# Design review: an antibody Fv against a ParE-like toxin domain

Target, a ParE-like toxin domain-containing protein from Cyanobacteriota (possibly one domain of it): MKSFATADFWKAYAELSPEIKEQAQKAYQLWQENSLHPSLHFKKVGKNLWSARISGGYRALALKSGDDYYWIWIGNHDEYESFLN

Starting Fv: VH: EVQLVQSGAEVKKPGESLKISCKGSGYSITRPYVGWVRQMPGKGLEWMGYINIYTGKARYSEKFKVQVTISADKSISTAYLQWSSLKASDTAMYYCARGYTVLSAETVESVWGQGTLVTVSS VL: DIVMTQTPLSLSVTPGQPASISCRSSQSLVDFFGRNNLHWYLQKPGQSPQLLIYEASNRFSGVPDRFSGSGSGTDFTLKISRVEAEDVGVYYCMQEFGATETFGQGTKVEIK

The two are predicted to dock like this:
């Protein structure tokens, strides 16, 4: 499986603190090794929409297309909860 | 289906204020960004900044951050570019644009407005 | 600030001949997914810019296969295998890495 990121993902990523950016990079490395790792909580949350945990306060969203994932958003948990509801 | 429609051409005098618009569609929490690009007559493209239309948070290039204001009204899916006091050097074509967007593994979209010509008499 | 430098700034090409445009960035454009955040645009006379190549080497929908992009990190190339009259315009490389976006100066391509 392959991963890509959208232009909008990079804009959202740019708003993160250096600490959260580092956590996002570590979470991605972990996801590449094992997307089922318990700390990632990688799960389907909508039609073709998947969620991964970056940290206790941050989440990332991906669109699944075939066997590939397109990371479309990253942000804090409150925004994530507000948007999914 | 996704389009960016800009307000019409403007002819202004130095010192006047101006606000031009870019109306779009298909904005969401995952596709909220629109940017502004300047093209001076006979010159290249210059990125000015972008805005998250949903949150209203803008980011500017260093060159433009004290020269313009980027804002949005999410209720009408519209971004704005605004000058408090125009200069002759602001004469340019202004584009709004959204970055490429993945619709599927086979489909990528890129959307640019038609441009708004701003002429500041000198 | 990421500086994008294009060469040449102007190119006059005999129809049917190849053309090559270079773009160099002041820092690596590789993200942590291993992707190059470098894109190529064409602005035809009197038109808005249009995307040709995204992420260094992927042709945008509807772009003829005579257009190709290559390179990684800081050095990128756009090639047109056989230039046609409809290819006239200004070509821009553009980076979209992290918090900033920057265009190269543009390369004007003309038919001679």

The site centers on a target helix bearing Ala7, Asp8, Trp10, Lys11 and Glu15. Around it lie the strand from Ser3 to Ala5, loop residue Thr6, further helical residues Gln25, Tyr28 and Phe83, and strand residues including Ser65 and Trp73.

Binder residues carry H: or L: for the heavy or light chain, and target residues have no prefix. Numbering is sequential along each chain and follows no antibody scheme. Every structure, and every gain, loss or tie in binding, is computed rather than measured. Each candidate is built from and compared with the working design, the best one so far.

## The loops around Trp10, Lys11 and Glu15

Once L:Phe32 to Leu is introduced in CDR-L1, the binder is predicted to be neither tighter nor weaker. Phenylalanine lies against Trp10, Tyr13, Gln25 and Tyr28, whereas leucine only grazes Trp10, and H:Tyr100 loses its hydrogen bond to the Ala5 backbone. The ring's broad contact seems to be worth little. The starting Fv remains the working design.

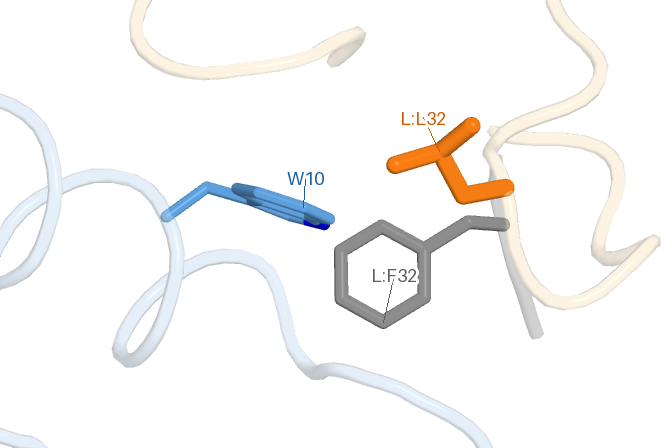
L:Phe32 to Leu, superimposed near Trp10, with the old side chain gray, the new one orange and target residues blue. Only one of the repeated predictions is pictured each time, with dashes for its possible hydrogen bonds; the discussion ignores those that don't recur across predictions.

With H:Arg59 to Tyr in CDR-H2, the modelled binder appears to hold the target less tightly. Arginine forms a salt bridge with Glu15 and a hydrogen bond to the Ala14 backbone. Tyrosine touches and hydrogen-bonds to Glu15, but a neutral ring may suit this acidic spot less well than a flexible cation.

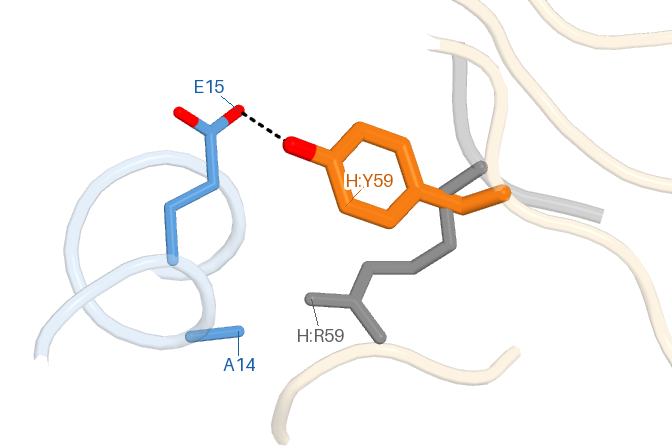
H:Arg59 to Tyr beside Ala14 and Glu15.

For H:Gly99 to Leu in CDR-H3 together with L:Phe32 to His, the computed verdict is strongly unfavorable. Glycine just reaches Ala7, leucine finds no stable partner, and histidine only brushes Trp10. Also lost are the H:Tyr100 bond to Ala5 and the contacts of L:Asp31 with Trp10 and L:Phe33 with Phe9. Replacing glycine could strain the loop, but the two effects cannot be separated.

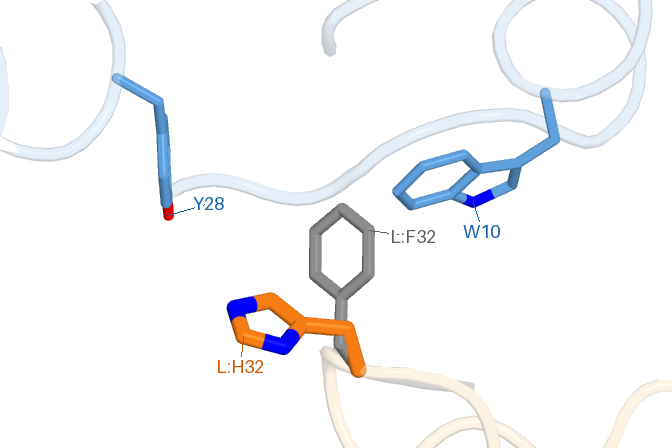
L:Phe32 to His, superimposed near Trp10 and Tyr28.

H:Ile29 to Leu in CDR-H1 and H:Tyr50 to Asp in CDR-H2 are evaluated together, and the predicted call is strongly unfavorable. The original residues rest against Phe83 and Lys11, respectively. The candidate cannot be placed reliably on the target, so there are no new contacts to interpret.

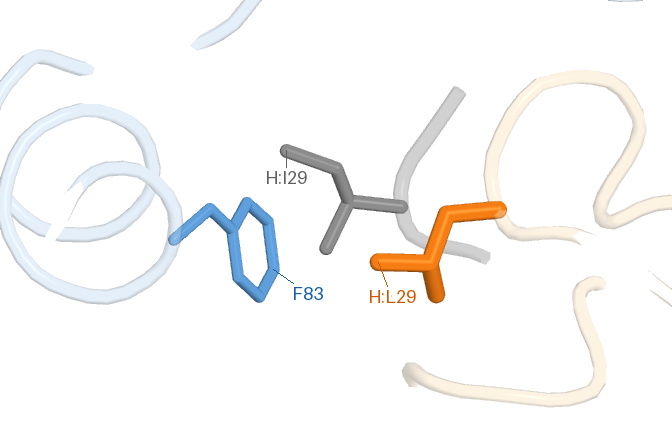
H:Ile29 to Leu, superimposed near Phe83.

Once H:Tyr33 to Ser is introduced in CDR-H1, predicted binding becomes much weaker. Tyrosine lies across Asp8 and Lys11 and hydrogen-bonds to the Ala12 backbone. Serine keeps a hydroxyl but is probably too short to do either job, and no dependable binding arrangement emerges.

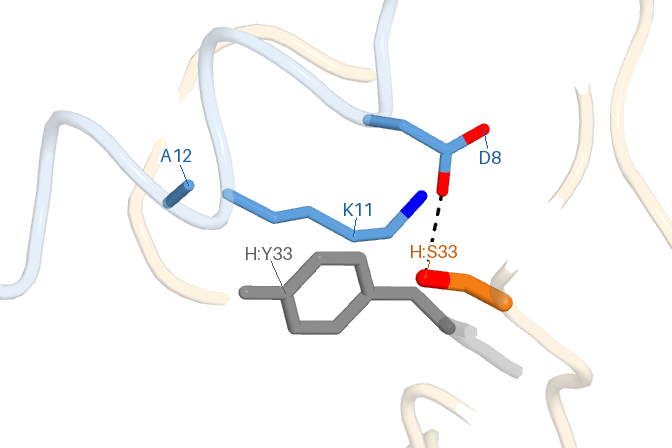
H:Tyr33 to Ser with Asp8, Lys11 and Ala12.

With H:Arg31 to His in CDR-H1, the binder is expected to bind about as tightly as before. Both side chains only skim Asp8, which suggests that arginine's charge contributes little here. L:Phe32 loses contact with Tyr13 at no evident cost, and the substitution is not kept.

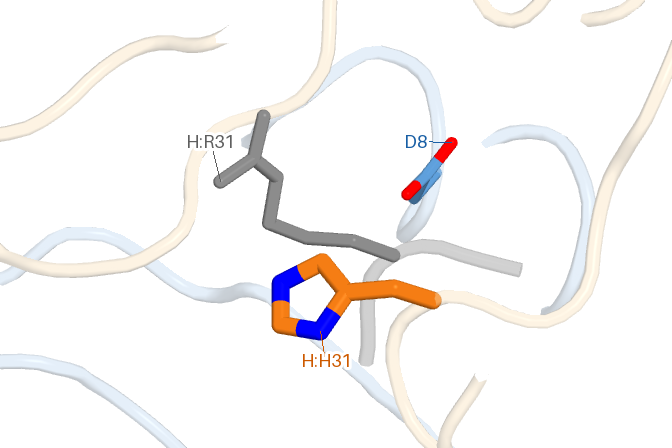
H:Arg31 to His near Asp8.

For H:Tyr33 to Trp, the predicted verdict is unfavorable. Tryptophan still covers Asp8 and Lys11 and also reaches Glu15, but the hydrogen bond to Ala12 disappears, as does the one from H:Tyr100 to Ala5. Taken with the serine result, this suggests that the position needs both a ring and a hydroxyl at its tip.

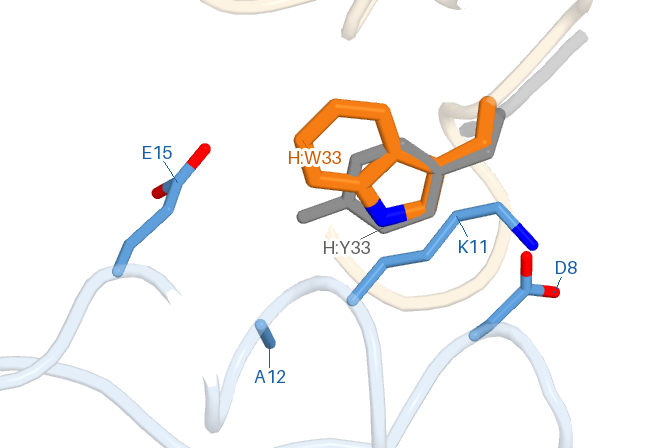
H:Tyr33 to Trp with Asp8, Lys11, Ala12 and Glu15.

## The rim and the charged helix face

H:Tyr54 to Pro in CDR-H2 is evaluated next, and the computed call is unfavorable. Neither residue holds a lasting contact with the target, yet the binder sits differently. Proline restricts the backbone and removes an amide hydrogen, so it may act by reshaping the loop.

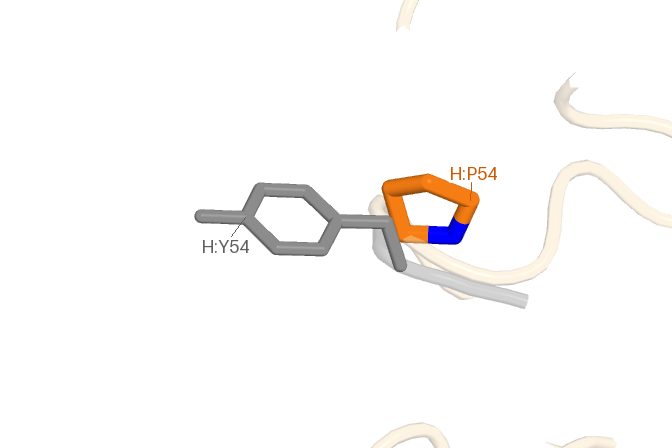
H:Tyr54 to Pro, superimposed, with no target residue near enough to draw.

Once L:Asp31 to Glu is introduced in CDR-L1, modelled binding stays about the same. Aspartate sits against Trp10, while the longer glutamate hardly meets it. Elsewhere H:Ile29 picks up Glu79, which might offset that loss. Aspartate stays in the working design.

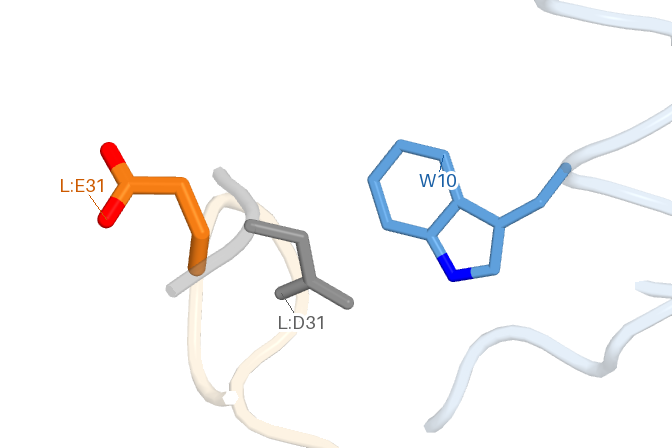
L:Asp31 to Glu beside Trp10.

With H:Tyr50 to Glu and, in CDR-L3, L:Glu101 to Trp, the binder is predicted to bind less tightly. H:Glu50 keeps tyrosine's contact with Lys11 and adds a salt bridge, while L:Trp101 gives up the existing bridge and only grazes that lysine. The H:Tyr100 bond to Ala5 also goes. Moving the acid to the heavy chain apparently does not make up for what the pair removes.

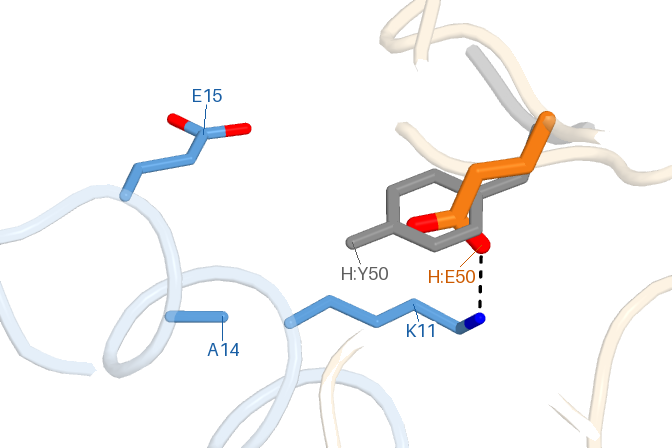
H:Tyr50 to Glu with Lys11, Ala14 and Glu15.

For H:Tyr50 to Phe with H:Lys57 to Asp, both in CDR-H2, the computed verdict is unfavorable. The binder shifts, and the ring at H:50 meets Ala7 instead of Lys11. Lysine's salt bridge with Glu15 is gone, and aspartate finds no steady partner. Charge repulsion and the missing hydroxyl are both plausible causes.

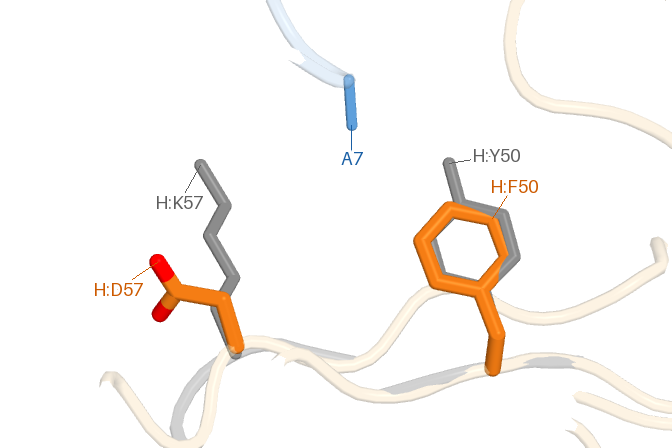
H:Tyr50 to Phe and H:Lys57 to Asp, superimposed near Ala7.

## The Trp10 patch and the neighboring strands

L:Phe32 to Gln is evaluated alone, and the predicted call is favorable. Glutamine stays against Trp10 and exchanges the ring's other contacts for a hydrogen bond to Gln25. Since leucine gives only a tie, that polar pairing is a likelier explanation than simply removing the ring. Elsewhere H:Ile29 gains Glu79, while H:Tyr100 loses its Ala5 bond, H:Val102 leaves Tyr70 and L:Phe33 leaves Phe9. This candidate replaces the starting Fv as the working design.

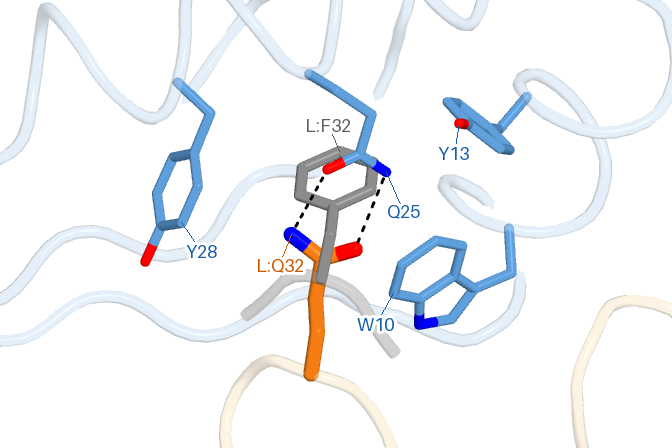
L:Phe32 to Gln among Trp10, Tyr13, Gln25 and Tyr28.

Once H:Ala105 to Val in CDR-H3 and L:Asp31 to Ser are introduced, predicted binding becomes much weaker. Valine touches Ser65 and Tyr70 just as alanine does. Serine stays against Trp10 but lacks the hydrogen bond that aspartate makes to it in the working design. L:Phe33 also loses Phe4 and Trp71, and L:Ala99 loses Lys11. A loosened light-chain grip or crowding by the branched valine could be responsible.

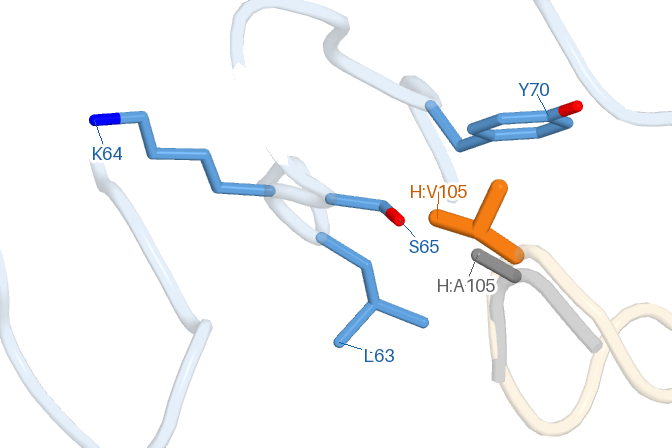
H:Ala105 to Val with Leu63, Lys64, Ser65 and Tyr70.

With H:Thr55 to Ser in CDR-H2 and L:Gly98 to Ile in CDR-L3, the modelled binder appears to bind more tightly. Position H:55 stays marginal, brushing Glu79 before and Glu15 after. Isoleucine puts a hydrophobic side chain against Trp10, where glycine has no stable contact. Covering more of the indole is a plausible source of the gain, although neither substitution is tested alone. Both are carried forward.

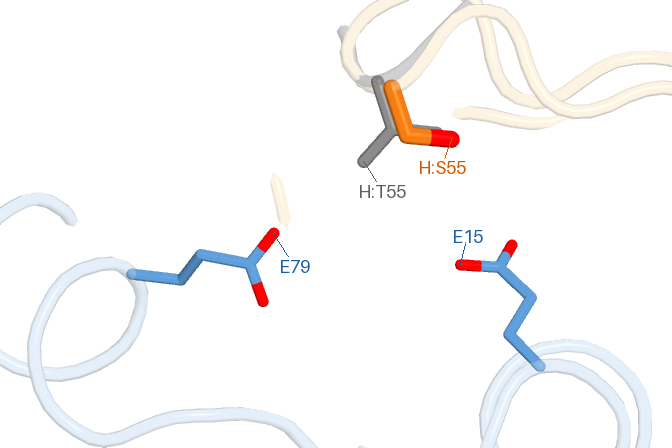
H:Thr55 to Ser with Glu15 and Glu79.

For H:Val102 to Ile in CDR-H3 with L:Asn37 to Phe in CDR-L1, the computed verdict is neutral. Isoleucine keeps Thr6 and adds Tyr70. Asparagine has no steady partner in the working design, whereas phenylalanine meets Thr6, Ala7 and Trp10. H:Ile29 gains Trp73 and L:Phe33 loses Trp71. The contacts do not explain why the extra packing brings no benefit, and the pair is not adopted.

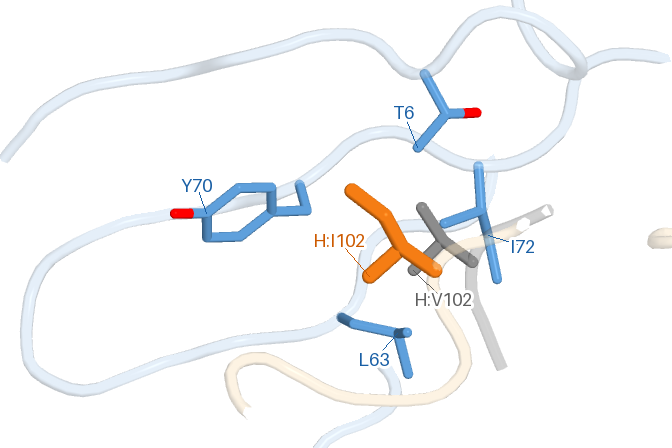
H:Val102 to Ile with Thr6, Leu63, Tyr70 and Ile72.

H:Arg59 to Tyr is evaluated with L:Phe33 to Tyr in CDR-L1, and the predicted call is strongly unfavorable. Arginine by now only grazes Ala14. Its replacement touches and hydrogen-bonds to Glu15, while H:Lys57 loses its packing there. L:Tyr33 keeps phenylalanine's contacts with Ser3, Phe4, Ala5, Trp10, Tyr28 and Trp71. Burying its hydroxyl may be costly, but H:Arg59 to Tyr is already unfavorable in the starting Fv, so each one's share is uncertain.

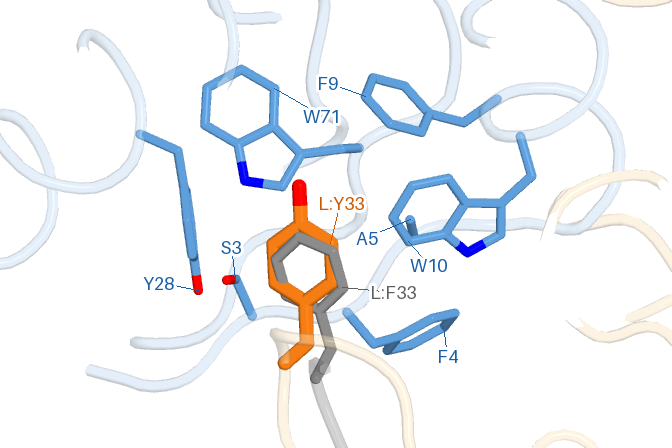
L:Phe33 to Tyr among target residues including Phe4, Trp10, Tyr28 and Trp71.

Once L:Arg35 to Thr and L:Asn37 to Phe are introduced in CDR-L1, predicted binding becomes tighter. Threonine gives up most of arginine's contact with Phe4, while phenylalanine again settles against Thr6, Ala7 and Trp10 in place of the unengaged asparagine. H:Thr101 gains a hydrogen bond to Asp8, and L:Phe33 loses Trp71. The same phenylalanine gives only a tie alongside H:Ile102, so the gain may depend on threonine or on the combination. Both substitutions are kept.

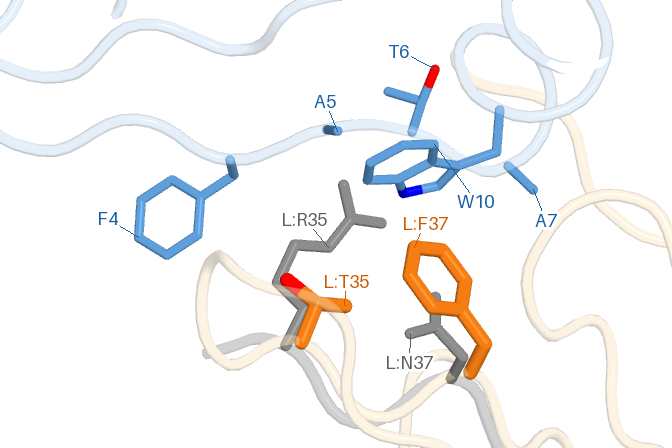
L:Asn37 to Phe and L:Arg35 to Thr with Phe4, Ala5, Thr6, Ala7 and Trp10.

## The interface as a whole

The best design overall: VH: EVQLVQSGAEVKKPGESLKISCKGSGYSITRPYVGWVRQMPGKGLEWMGYINIYSGKARYSEKFKVQVTISADKSISTAYLQWSSLKASDTAMYYCARGYTVLSAETVESVWGQGTLVTVSS VL: DIVMTQTPLSLSVTPGQPASISCRSSQSLVDQFGTNFLHWYLQKPGQSPQLLIYEASNRFSGVPDRFSGSGSGTDFTLKISRVEAEDVGVYYCMQEFIATETFGQGTKVEIK

It carries H:Thr55 to Ser, L:Phe32 to Gln, L:Arg35 to Thr, L:Asn37 to Phe and L:Gly98 to Ile. Its predicted binding is far better than that of the starting Fv, and its interface is modelled with confidence.

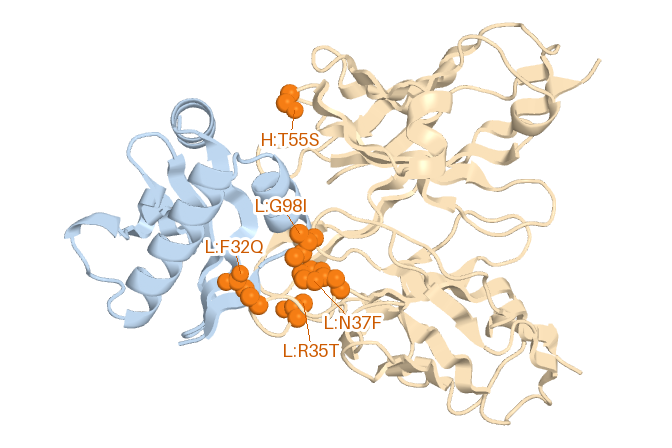
The whole complex, with the target pale blue, the binder pale orange and side chains that differ from the start as orange spheres.

The predictions favor surrounding Trp10 with both hydrophobic and polar groups. L:Phe33, L:Phe37 and L:Ile98 supply the nonpolar surface, with L:Phe33 also spanning Ser3 to Ala5 and Tyr28. L:Asp31 hydrogen-bonds to Trp10, and the amide of L:Gln32 pairs with Gln25. Of the retained substitutions, only that glutamine is supported by a test on its own.

On the charged face, they favor tyrosine at H:33 and H:50, acids at L:96 and L:101 to bridge to Lys11, and a hydrogen-bond partner for Asp8 at H:101. Basic residues at H:57 and H:59 look worth keeping, although their salt bridges to Glu15 do not persist in the best design. At the edges, H:Ile29 and H:Thr30 cover Phe83 and Trp73, while H:Tyr100, H:Val102 and H:Ala105 meet Ala7, Thr6 and Ser65.

The predictions disfavor serine or tryptophan at H:33, proline at H:54 and tyrosine at H:59. Evidence from paired substitutions alone also argues for caution with acids at H:50 or H:57, extra bulk at H:99 or H:105, serine at L:31, tyrosine at L:33 and loss of the acid at L:101.